Side-chain preferences of a minibinder against EthD

The target was the ethyl tert-butyl ether degradation protein EthD.

Target sequence: MASITILYPSGHDFDIKYYLQTHMPLVSASWKGEGLKSWEITQFAPGQIYQIQAILKFESLAAWEAASTGKNSETVFGDIPNFTTAKPVVIKGTIHGSENVV

Starting minibinder sequence: SLLKERLERQLERKREELKRTLRRARLLQERYERTVQQIRQQGGSEGQIAQEKRQYERQDEQLQQERAQIRQQIQQLTLQIKQVEEQLERLASQ

All structures and binding outcomes described here were predicted computationally rather than measured.

1. R20Q+L27Q+Q75R produced weaker predicted binding than the starting sequence. None of these binder residues, R20 and L27 on helix 1 or Q75 on helix 2, had been in steady contact with the target, yet the variant could not be placed reliably against it. The contacts did not explain the loss, and no single mutation could be blamed.

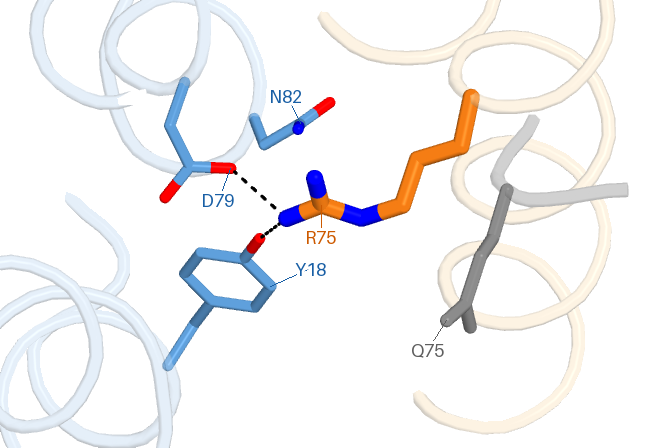
Q75R near target Y18, D79 and N82, with the old side chain in gray, the new one in orange and target residues in blue. Here and below, any dashes link polar atoms that lie close in one sampled model; the text goes by what most predictions agree on, which may be fewer bonds.

2. The L18Y variant was predicted to bind worse than the parent sequence. L18, on helix 1, had rested against target N82, and with tyrosine there the model found no dependable binding arrangement. The larger, more rigid ring may have fitted this spot poorly.

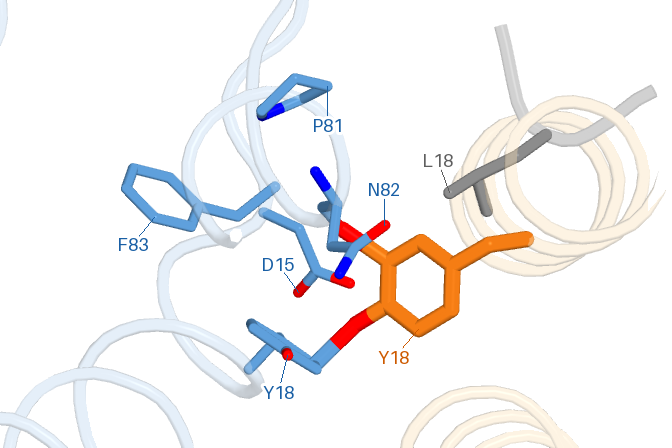
L18Y with target D15, Y18, P81, N82 and F83.

3. L18A left the parent sequence the better predicted binder. Alanine lacked most of the side chain that had met target N82, and the binder's placement became uncertain. Since both a larger and a smaller residue had lost ground, the position appeared to suit leucine's size and shape.

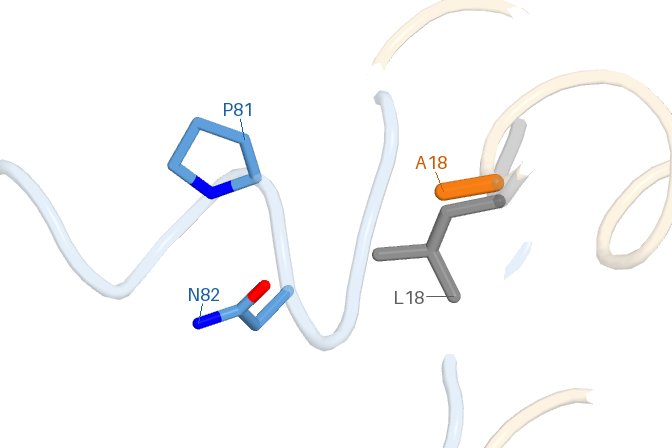
L18A, superimposed on the parent pose, beside target P81 and N82.

4. R15F weakened the computed binding. R15, on helix 1, had formed a hydrogen bond with target N82, which a phenylalanine side chain cannot replace. Losing that polar contact may be why no well-defined complex emerged.

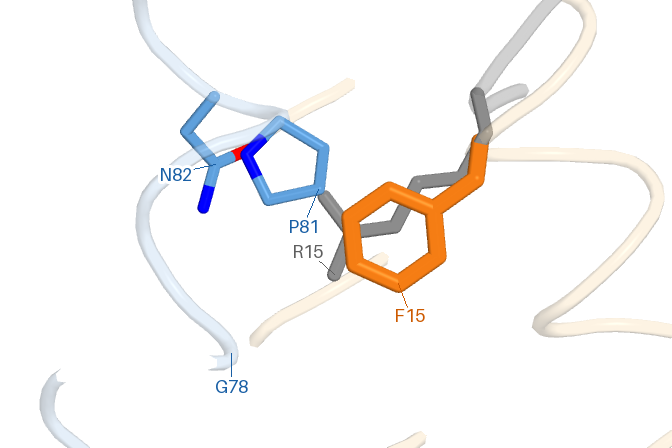
R15F near target G78, P81 and N82.

5. The Q64D variant was expected to bind better and became the parent sequence. Q64, on helix 2, had only grazed target K17, whereas aspartate formed a salt bridge with it. This attraction apparently outweighed two new pairings of like charges, binder D64 near target D15 and binder R67 near target K17.

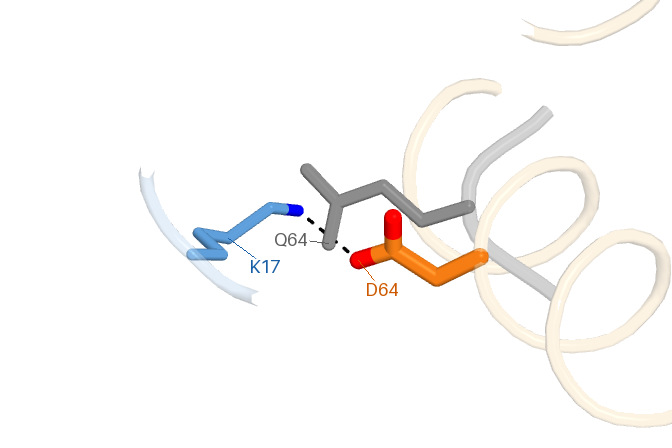
Q64D beside target K17.

6. With I74Q, the parent sequence remained by far the better predicted binder. I74, on helix 2, had made only glancing contact with target N82, but the glutamine variant had no reliable position on the target. So light a contact did not explain the size of the loss, although a nonpolar side chain here may have supported the surrounding packing.

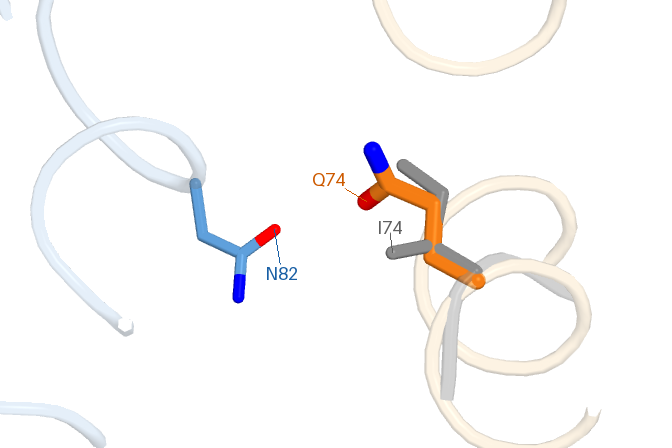
I74Q, overlaid on the parent pose, with target N82.

7. L22A produced much weaker modelled binding. L22, on helix 1, had packed against target D13 and F83, and shortening it left the complex poorly defined. Leucine probably supplied a nonpolar surface against this part of the target that a single methyl group could not.

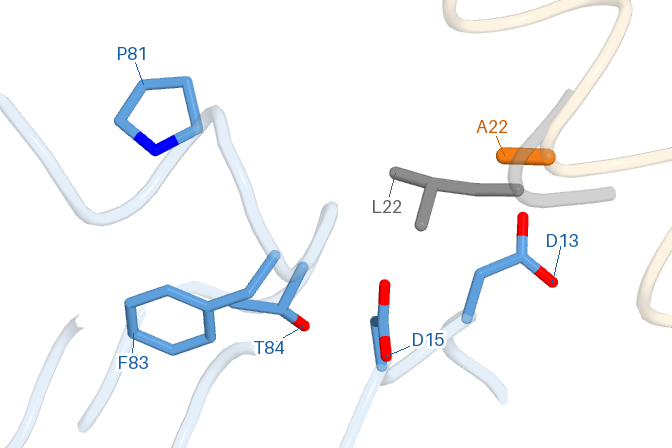
L22A, superimposed on the parent pose, with target D13, D15, P81, F83 and T84.

8. The R23H+D64S+R71H variant was predicted to bind far worse. In the parent sequence, R23 had brushed target D13, and D64 had paired with target K17. R71, on helix 2, had formed a salt bridge with target D15, lain against target Y18 and N82, and hydrogen-bonded to the N82 backbone. No trustworthy arrangement was found for the variant, and the three effects could not be separated from this result alone.

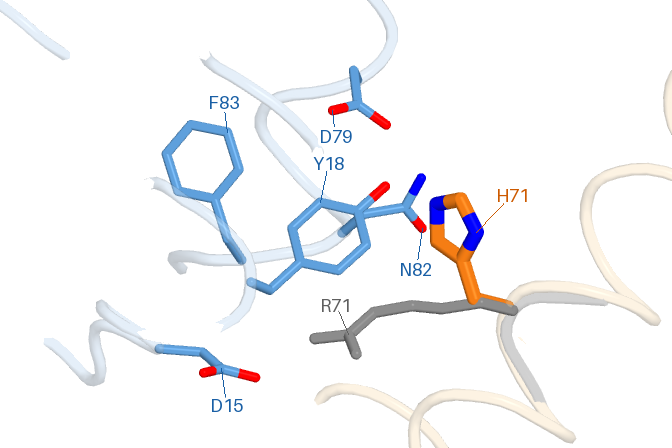
R71H from the triple variant, overlaid on the parent pose, with target D15, Y18, D79, N82 and F83.

9. R71H alone also fell far short of the parent sequence in predicted binding. This mutation was thus sufficient to unsettle the modelled complex. Histidine is shorter than arginine and mostly neutral, so it was unlikely to engage both the charge of target D15 and the backbone of target N82.

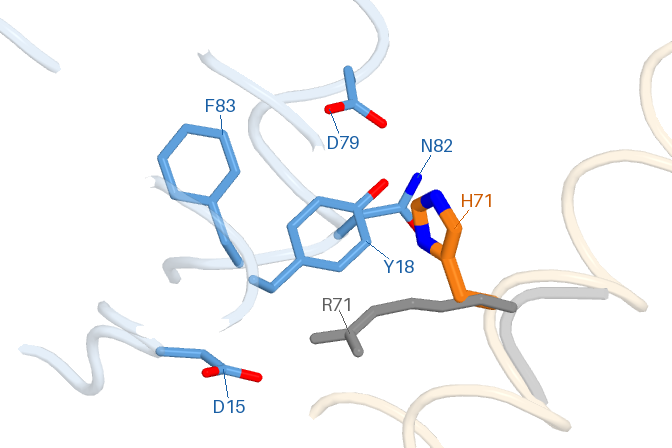
R71H alone, overlaid on the parent pose, with target D15, Y18, D79, N82 and F83.

10. R71K caused a large drop in computed binding. Lysine preserved the positive charge, yet the binder again lacked a dependable placement. The position seemed to need arginine's flat guanidinium group, which can donate hydrogen bonds in several directions while lying against a neighbour such as target Y18.

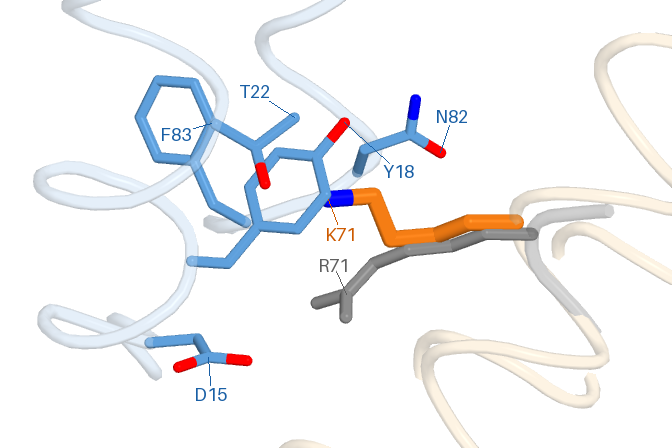
R71K, superimposed on the parent pose, with target D15, Y18, T22, N82 and F83.

11. The R26V variant was modelled as binding better and was carried forward. On helix 1, valine gave up arginine's salt bridge with target D13 but still packed against that residue. Binder K19 gained contact with target T85, binder L22 exchanged target F83 for F14 and D15, and binder R67 no longer lay close to the like charge of target K17. The benefit may have come from this wider adjustment of the interface.

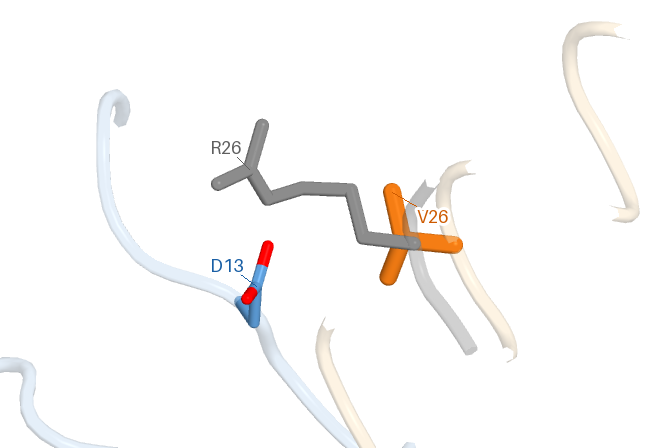
R26V beside target D13.

12. K19L+V26N+R67K left the parent sequence far ahead in predicted binding. The mutations altered three contacts together: binder K19 with target T85, binder V26 with target D13, and the salt bridge from R67, on helix 2, to target D15. The resulting complex was too uncertain to show which change mattered.

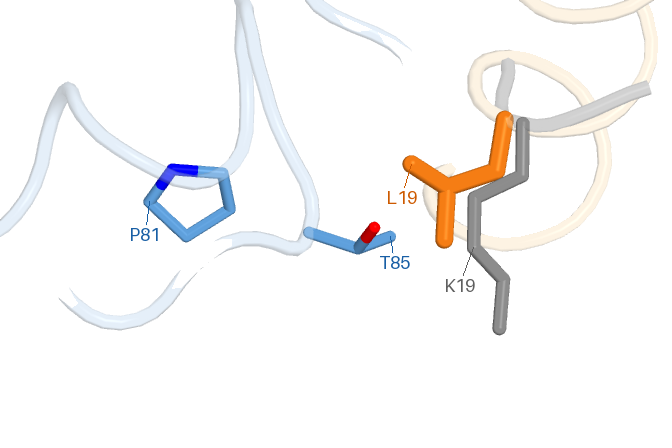
K19L near target P81 and T85.

13. D60W produced much weaker predicted binding. D60, on helix 2, had formed a salt bridge with target K17, and the variant settled into no clear binding mode. Tryptophan removed the charge and added considerable bulk, either of which could have contributed.

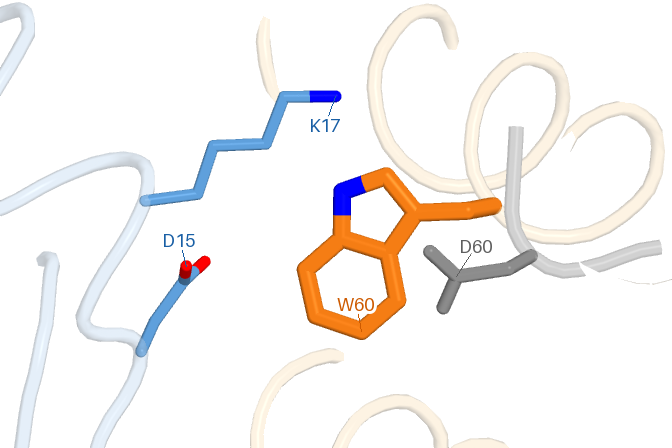
D60W with target D15 and K17.

14. The V26Y variant was expected to bind far worse. Valine had sat against target D13, while tyrosine gave no convincing complex. Because the long but flexible arginine had been accommodated here earlier, the broad, rigid ring was a likelier obstacle than length.

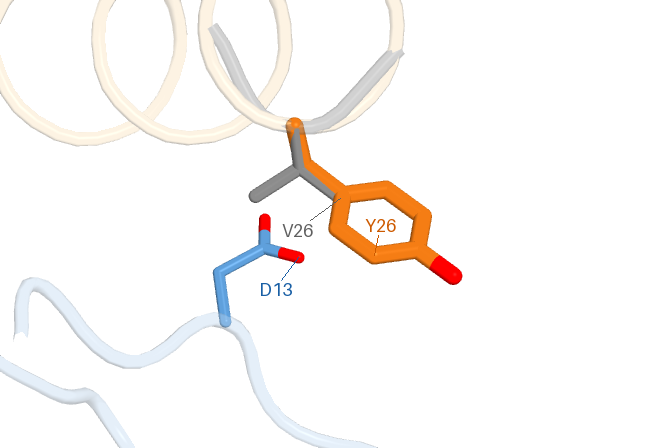
V26Y, overlaid on the parent pose, beside target D13.

15. Against L22Y+V26K+R67K, the parent sequence was much the better computed binder. L22 had packed along target D13, F14 and D15, V26 had touched D13, and R67 had paired with D15. The variant's contacts could not be established. Crowding of that target loop by tyrosine was plausible, but L22Y was not tested alone.

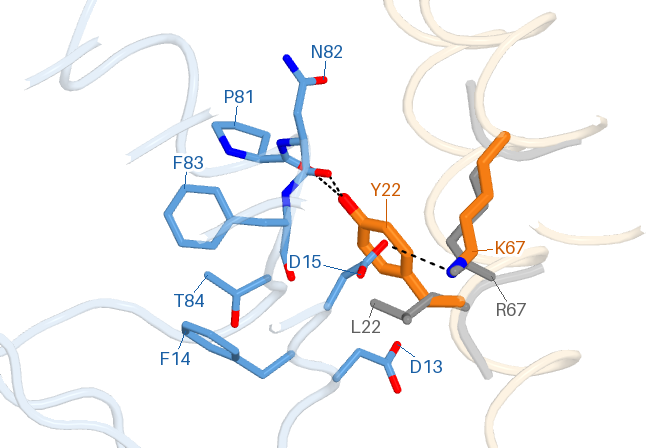
L22Y and R67K with target D13, F14, D15 and P81 through T84.

16. R67K alone yielded tighter predicted binding and entered the parent sequence. Lysine kept the salt bridge with target D15, while binder L22 lost its contacts with target D13 and F14. These changes did not readily explain the gain, although lysine's compact charged group may have fitted better. The result suggested that the losses in variants 12 and 15 arose from the accompanying mutations or from the combinations.

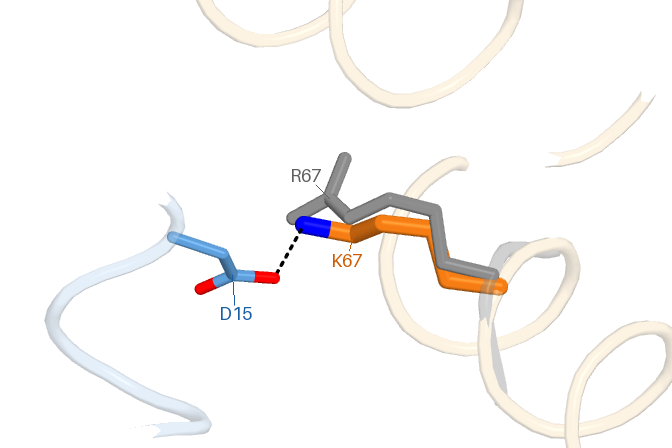
R67K beside target D15.

17. The D60L variant was predicted to bind worse. The salt bridge with target K17 disappeared, and leucine made no lasting contact in its place. Together with D60W, this pointed to a need for negative charge at binder position 60, with tryptophan's bulk perhaps adding a further penalty.

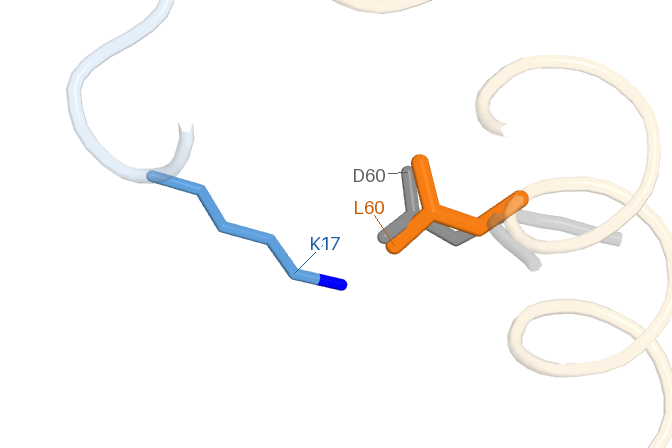
D60L near target K17.

18. With R13E+R23H+V26R, the parent sequence was outperformed in predicted binding, and all three mutations were kept. On helix 1, R23 had by then formed a salt bridge with target D13; H23 instead packed against D13 and hydrogen-bonded to it, including through the backbone. The restored R26 kept the packing on D13 and regained its salt bridge, while binder position 13 had no steady target contact before or after. H23 and R26 may have complemented each other around the aspartate, but no mutation could be credited individually.

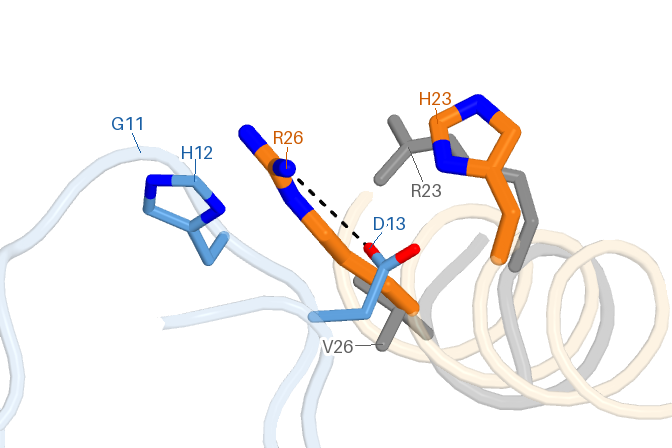
R23H and V26R with target G11, H12 and D13.

Variant 18 was the best design overall and was predicted to bind far better than the starting sequence, from which it differed by R13E+R23H+Q64D+R67K. Its interface was modelled with confidence.

Final sequence: SLLKERLERQLEEKREELKRTLHRARLLQERYERTVQQIRQQGGSEGQIAQEKRQYERQDEQLDQEKAQIRQQIQQLTLQIKQVEEQLERLASQ

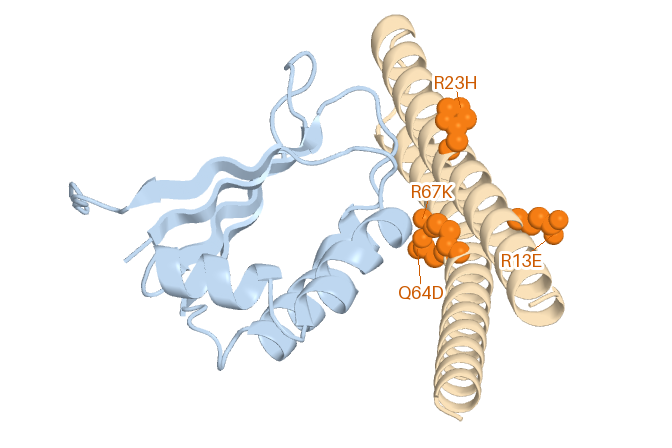
The final complex, with the target in pale blue, the binder in pale orange and side chains that differ from the start as orange spheres.

Taken together, the predictions favored a binder that complemented the charges of target D13, D15 and K17 while packing against target Y18, N82, F83 and T85. On binder helix 2, this meant aspartates at positions 60 and 64 for target K17, lysine at 67 for target D15, and specifically arginine at 71 to link target D15, Y18 and N82. On helix 1, it meant leucine at 18 against target N82 and at 22 against target D15 and F83, with K19 lying on target T85. Target D13 was best served by H23 together with R26, although valine had been preferred at 26 in an earlier sequence containing R23.

The predictions disfavored shrinking either interface leucine to alanine, replacing the charge at binder position 60 with a nonpolar group, exchanging I74 for polar glutamine, and substituting R71, even with lysine. They also disfavored the bulky aromatic side chains tried at binder positions 15, 18, 26 and 60.